Scientist: The target is a DUF2489 domain-containing protein from Leptonema illini: MPLKSDLPPHEAQALARKRLVQTCHDMLDGRLTFLEGTIKICSLRFDLGIQERDPDIIVFVGIDSLTDYLPPGHTHHLWDSNALKRLQPEFEREEAWAREYGTPACENLIRRFSQETGESAGNSIS

The starting nanobody, numbered sequentially, is: DVQLQESGGGLVQAGGSLRLSCAASGSISSFLIVGWWRQAPGKEREFVARIDNAGRKRLADSVKGRFTISIDSAENTLALQMNRLKPEDTAVYYCFAFDGDKYWGQGTQVTVSS

Backbone model:
């Protein structure tokens, strides 16, 4: 029986990978901005069971690093509304760049982990 | 590990030009993102310009049309050409690189007198 706060490593990894794929879909489909989706991807990255410098994940580490001067969406209620309005052009420009820069990595991550998830039950097909 | 060294700062009259260079201990082309930030006294560090590894360039609105960012692969340097300088461009300019970790240079002072 796992500890209250922890799943077994394989189950935690599978859950993180499923959440990653859903996050990538939400970003591509416009349900989630790339700036906010980047924060979610970065929070998941240590649970994915992949190399530290994964070429698709580090794209989002880079997006986060360049845009961390902007207040995350969950903190906006703590900011003066005029300050947020003055930052709006920066939010728009960084979102446009993040979408263009990060879309190929999102598509790769979906491909890598959707097929892996779907194939894990039938791993020995060939 | 990675070291970044800026050069080219100095004192210049308003309307003048400067060219900043940043040399890296490794290949500049191996970074995912390279760029320039600046910090004026009493202010927070602000974005100036960057290039990602697909060659896409971004410049801050305050410097568009006046500054140009480029990579010289032969010299292995990142450059910032700064034209039509204004007193508000006075700051310490920092080279930035990202390869999965963030790296900053020690900065070079640019002072624009009126």
């Amino acid at each position: 029986m796992p500890l209250k706060s922890d799943l077994p490593p394989h189950e935690a990894q599978a859950l993180a990978r499923k959440r990653l794929v859903q996050t990538c879909h939400d970003m591509l489909d416009g349900r989630l901005t790339f700036l906010e989706g980047t924060i979610k991807i970065c929070s998941l990255r240590f649970d994915l069971g992949i190399q530290e410098r994964d070429p698709d994940i580090i794209v989002f580490v880079g997006i986060d690093s360049l845009t961390d001067y902007l207040p995350p969406g969950h903190t906006h209620h703590l900011w003066d509304s005029n300050a947020l309005k003055r930052l709006q052009p920066e939010f728009e420009r960084e979102e446009a760049w993040a979408r263009e820069y990060g879309t190929p990595a999102c598509e790769n991550l979906i491909r890598r982990f959707s097929q892996e998830t779907g194939e894990s039950a039938g791993n020995s097909i060939s | 590990d990675v070291q970044l060294q800026e050069s080219g700062g100095g004192l210049v009259q308003a309307g003048g030009s400067l060219r900043l260079s940043c040399a890296a201990s490794g290949s500049i082309s191996s970074f995912l993102i390279v760029g320039w930030w600046r910090q004026a006294p009493g202010k927070e560090r602000e974005f100036v310009a960057r290039i990602d590894n697909a060659g896409r360039k971004r410049l801050a609105d305050s410097v568009k049309g006046r500054f140009t960012i480029s990579i010289d692969s032969a010299e292995n340097t990142l450059a910032l050409q700064m034209n039509r300088l204004k007193p508000e461009d006075t700051a310490v300019y920092y080279c930035f690189a990202f390869d999965g970790d963030k790296y900053w240079g020690q900065g070079t002072q640019v002072t624009v007198s009126s």

Colleague: Every structure and outcome here comes from computational prediction, with no experimental confirmation.

Scientist: The first round is R50K in the binder's CDR2. The arginine rests against target L66 and W97 and forms a salt bridge with E94. What happens?

Colleague: It is predicted to weaken binding, so the starting design remains the template. Lysine keeps those contacts, and the binder's framework adds some with target Y69 and E90. The contacts don't explain the loss, though arginine's flat tip may fit better.

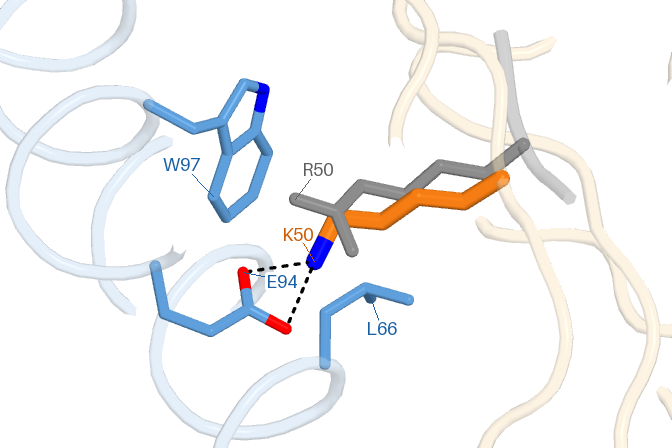
R50K beside target L66, E94 and W97, with the old side chain gray, the new one orange and target residues blue. Each close-up shows one of several predicted models, with close polar atoms joined by dashes; some don't hold up in repeat predictions, and the text doesn't count them.

Scientist: Next come L32F and R58K together. In CDR1, L32 touches target I58. In CDR2, R58 lies against target R93, hydrogen-bonds to its backbone and pairs with E94.

Colleague: The pair scores far below the template, with no reliable binding arrangement. Either replacement could be responsible, and neither is kept.

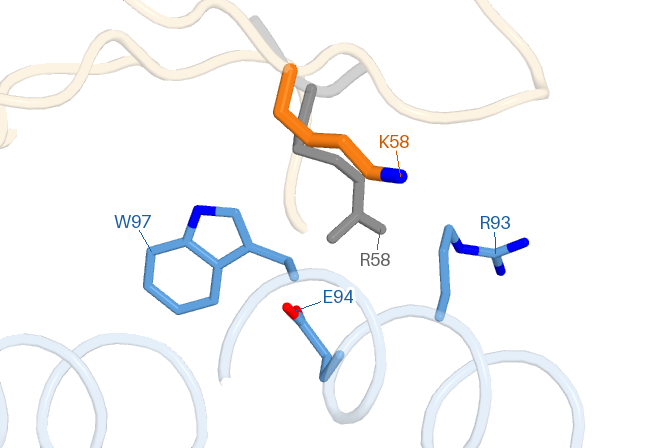
R58K with target R93, E94 and W97.

Scientist: What about D52R? This CDR2 aspartate hydrogen-bonds to target W97 and sits against Y101.

Colleague: It is predicted to diminish binding sharply, and the complex becomes uncertain. Arginine is much longer and cannot accept tryptophan's hydrogen bond, which may be why.

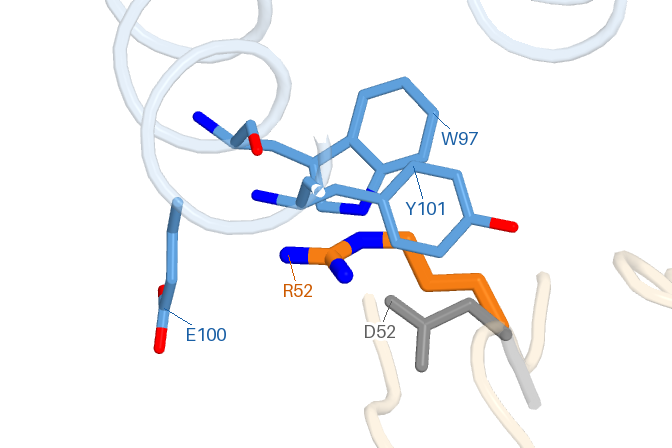
D52R, laid onto the earlier design's pose, with target W97, E100 and Y101.

Scientist: In CDR3, G100 only grazes target R53 and V61. How does G100Q fare?

Colleague: It comes out behind in the prediction. Glutamine hydrogen-bonds to target R53 and touches I58, but binder D101 loses its salt bridge to R53. That trade may be unfavorable.

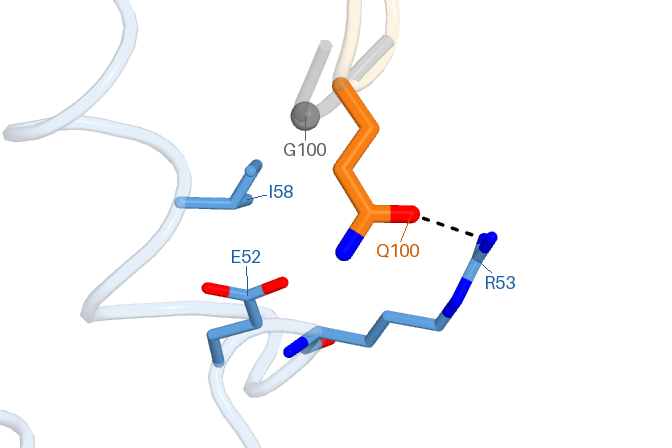
G100Q with target E52, R53 and I58.

Scientist: Also in CDR3, K102 hardly reaches target S65. What does K102H do?

Colleague: It is predicted to strengthen binding and becomes the template. Histidine lies against target S65 and hydrogen-bonds to it, plausibly a useful match for that small polar side chain.

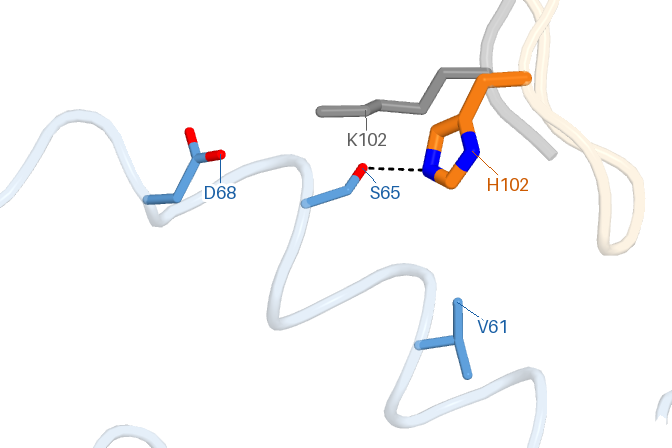
K102H with target V61, S65 and D68.

Scientist: Now R56N with F98M. R56 in CDR2 leans on target E100 and forms a salt bridge with it. F98 in CDR3 covers target I58, V61 and G62.

Colleague: Together they score below the template. N56 only brushes target W97 and E100, and M98 holds just G62, although binder N53 gains a hydrogen bond to target Y101. This round cannot separate the two effects.

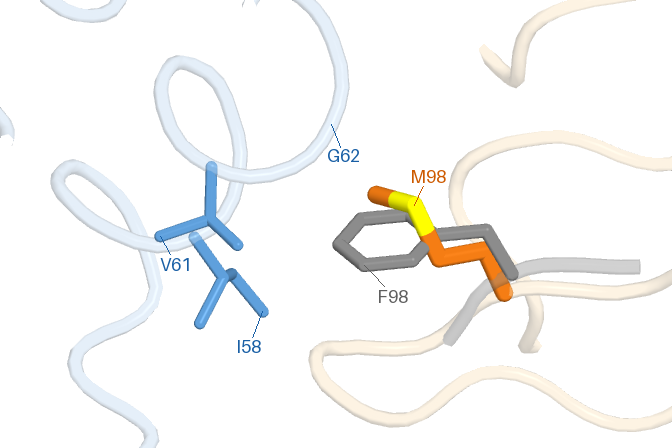
F98M with target I58, V61 and G62.

Scientist: And R56N alone, replacing that same partner of target E100?

Colleague: It is predicted to boost binding and joins the template. The salt bridge goes and binder I33 leaves target Y101, but binder N53 and A54 engage that tyrosine, and L32 reaches target V59. A shorter side chain may let CDR2 settle closer. This also points to F98M as the previous round's liability.

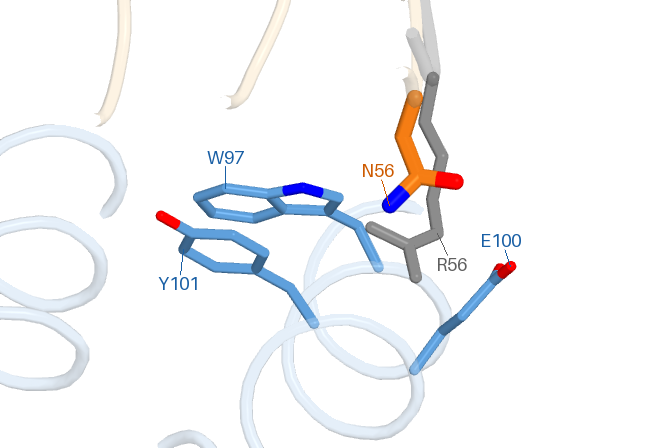
R56N with target W97, E100 and Y101.

Scientist: The binder's N56 lightly touches target W97, E100 and Y101. What about N56D?

Colleague: That comes out behind in the prediction. Aspartate puts a negative charge near target E100, so repulsion is the likely cause. Binder R58 regains its hydrogen bond to the backbone of target R93 but loses a salt bridge to E90, and binder A54 leaves target Y101.

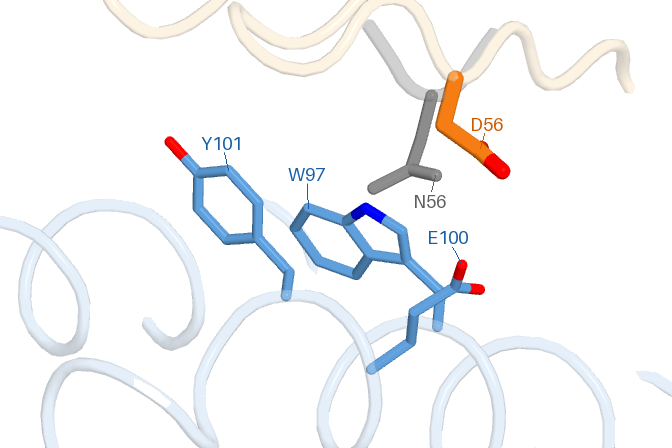
N56D with target W97, E100 and Y101.

Scientist: Back to binder D52, which contacts target W97 and Y101. How does D52E do?

Colleague: It scores far below the template, without a trustworthy complex. The charge is unchanged, so the extra carbon probably misplaces the hydrogen-bonding group.

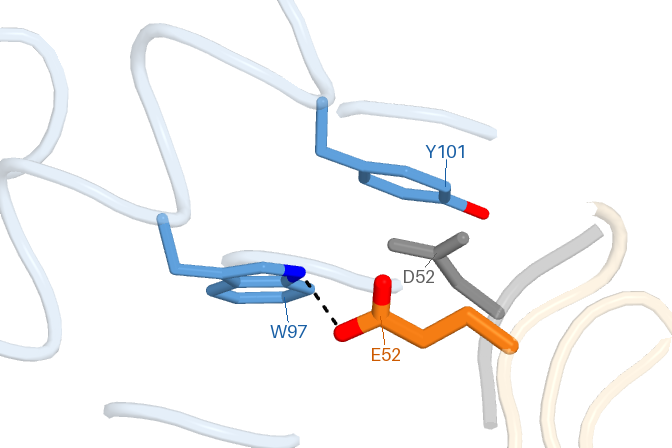
D52E with target W97 and Y101.

Scientist: Then D52L with F96N? Besides the aspartate's contacts with target W97 and Y101, this involves a CDR3 ring resting on target L66.

Colleague: They are predicted to weaken binding greatly, again with no dependable arrangement. Leucine cannot make the hydrogen bond, and asparagine is a poor partner for a greasy leucine. Either could matter.

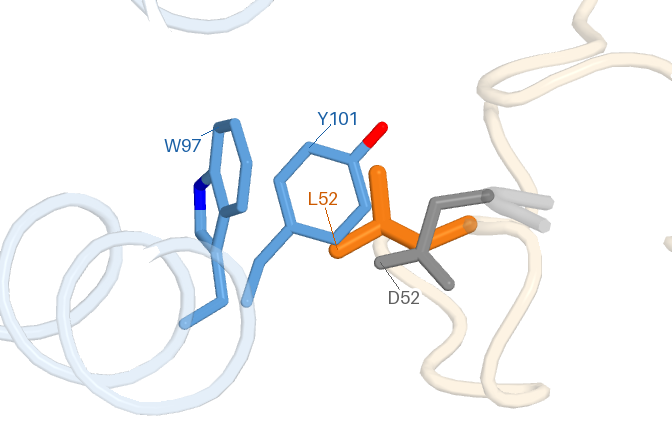
D52L with target W97 and Y101.

Scientist: Binder L32 now touches target I58 and V59. What does L32M change?

Colleague: It scores about level with the template, which stays. Methionine touches the same residues, so one flexible hydrophobic side chain seems to stand in for another.

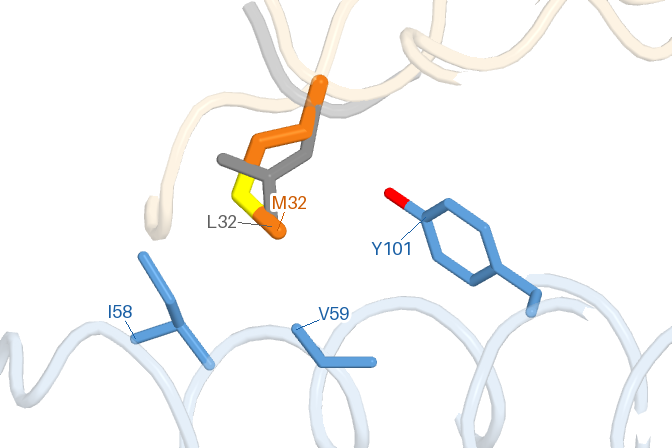
L32M with target I58, V59 and Y101.

Scientist: What about R50F, at the arginine that spans target L66, W97 and E94?

Colleague: It comes out far behind in the prediction, and the binder's placement is uncertain. Phenylalanine cannot pair with target E94. Since lysine also falls short, both charge and shape probably count.

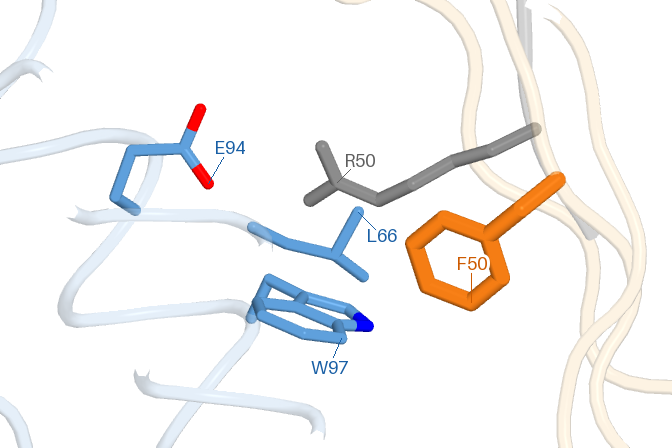
R50F with target L66, E94 and W97.

Scientist: Next are L32N and G100N. The binder's leucine contacts target I58 and V59, while its glycine skims target R53 and I58.

Colleague: The pair is predicted to strengthen binding, and both enter the template. N100 hydrogen-bonds to target R45 and lies against R53 and I58. N32 keeps only target I58, and binder H102 fits less snugly against target S65. Unlike glutamine, N100 leaves binder D101's salt bridge intact, which may help, but neither replacement can be credited alone.

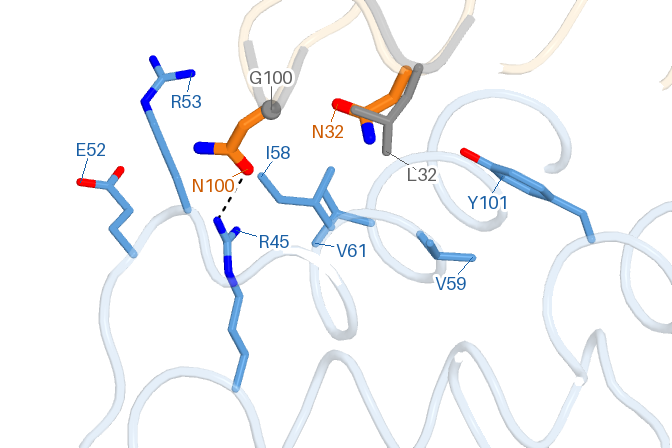
G100N and L32N with target R45, E52, R53, I58, V59, V61 and Y101.

Scientist: And A54G with H102K? In CDR2, A54 touches target Y101, and in CDR3, H102 hydrogen-bonds to target S65.

Colleague: Predicted binding is essentially unchanged, so the template stands. Glycine barely reaches Y101, while lysine rests against S65 without the hydrogen bond. Histidine's earlier advantage may depend on its surroundings, or the two replacements may offset each other.

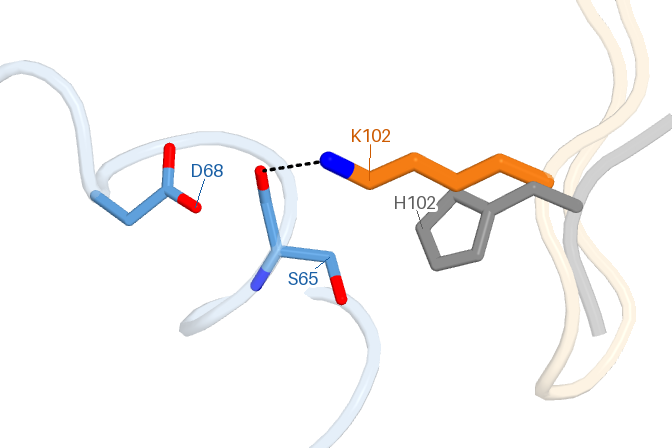
H102K with target S65 and D68.

Scientist: Binder F98 sits over target V61 and G62. How does F98L fare?

Colleague: It is predicted to diminish binding severely, leaving no credible complex. Glycine exposes a flat spot on the target's helix, which a ring probably covers better than a branched chain.

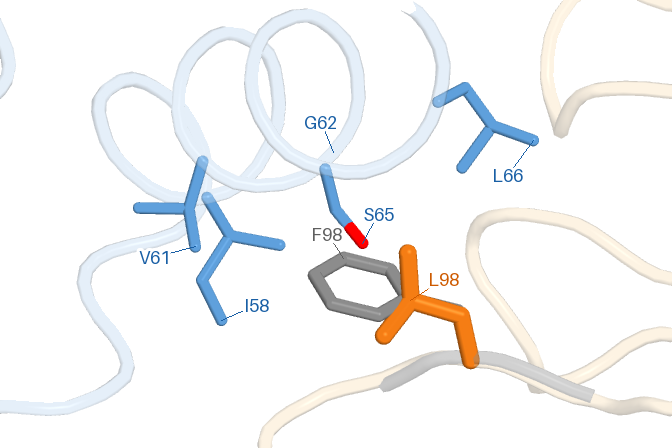
F98L, laid onto the earlier design's pose, with target I58, V61, G62, S65 and L66.

Scientist: Y103 in CDR3 makes only a glancing contact with target R53. What about Y103K?

Colleague: It scores below the template. Lysine has no lasting contact with the target, so the contacts explain little. The tyrosine may support the binder's own loop.

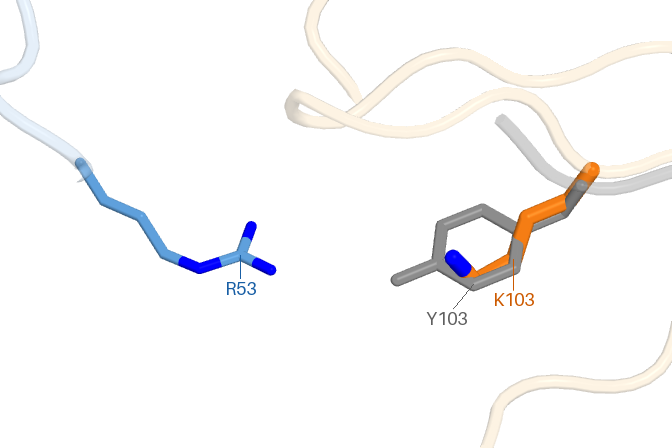
Y103K with target R53.

Scientist: Now N53D with F98W. The CDR2 asparagine hydrogen-bonds to target Y101, and the CDR3 phenylalanine covers target V61 and G62.

Colleague: They come out behind in the prediction. D53 keeps its hydrogen bond, and W98 adds target I58 and S65, hydrogen-bonding to the serine. However, binder N32 leaves target I58, and binder D99 loses its salt bridge to target R53. The larger ring may displace its neighbors, though the added charge could also be responsible.

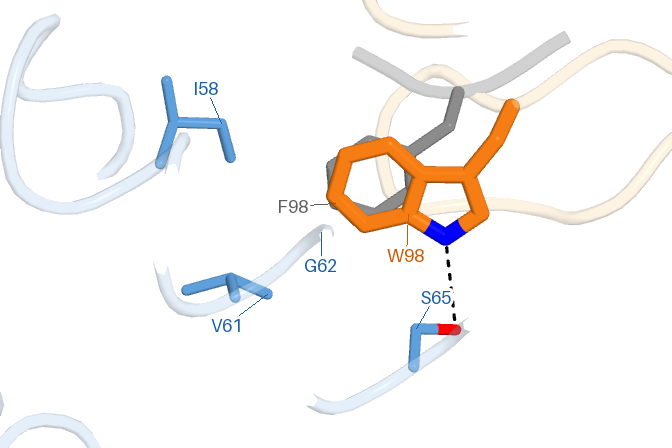
F98W with target I58, V61, G62 and S65.

Scientist: In CDR1, I33 nestles against target G62, L66 and W97. What does I33V do?

Colleague: It scores far below the template. Valine retains only L66, suggesting that isoleucine's extra carbon is needed to bridge these helical residues.

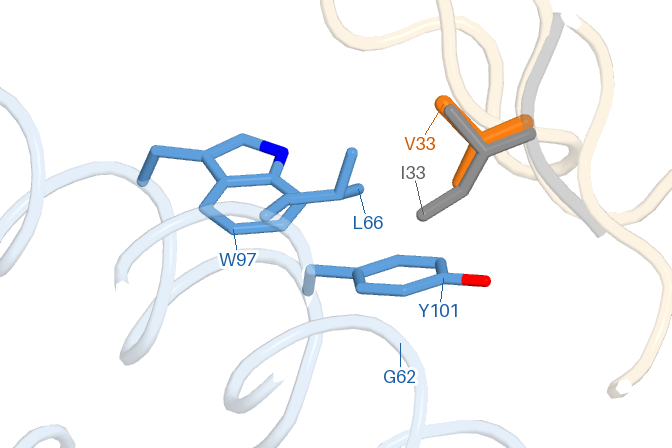
I33V with target G62, L66, W97 and Y101.

Scientist: Which design is best overall?

Colleague: The one carrying L32N, R56N, G100N and K102H. It scores far above the start, with a confidently predicted interface. Its sequence is: DVQLQESGGGLVQAGGSLRLSCAASGSISSFNIVGWWRQAPGKEREFVARIDNAGNKRLADSVKGRFTISIDSAENTLALQMNRLKPEDTAVYYCFAFDNDHYWGQGTQVTVSS

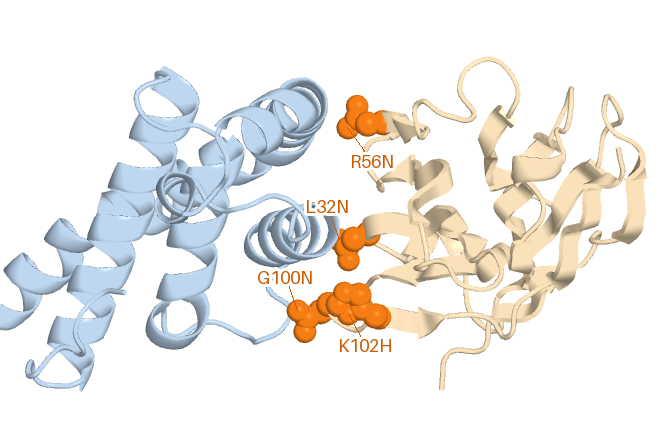
The whole final complex, with the target pale blue, the binder pale orange and side chains that differ from the start as orange spheres.

Scientist: So what does this target want from a binder?

Colleague: The predictions favor a closely fitted hydrophobic center. Binder I33 and F98 cover the helical surface around target G62, while W37 and F96 meet target L66. Beside them, binder R50 pairs with target E94, and a short aspartate at binder position 52 accepts a hydrogen bond from target W97.

Around the edge, they favor compact polar side chains: asparagine at binder position 56, and at 100 when combined with N32. Binder D99 and D101 pair with target R53, and binder R58 with target E90 and E94, though their individual importance is less established. Binder position 32 tolerates some variety, as 54 and 102 may.

The predictions argue against shrinking binder I33, replacing R50 or Y103, lengthening D52, swapping F98 for a nonaromatic chain, or placing a negative charge beside target E100. They also disfavor designs that gain contacts while breaking a salt bridge to target R53.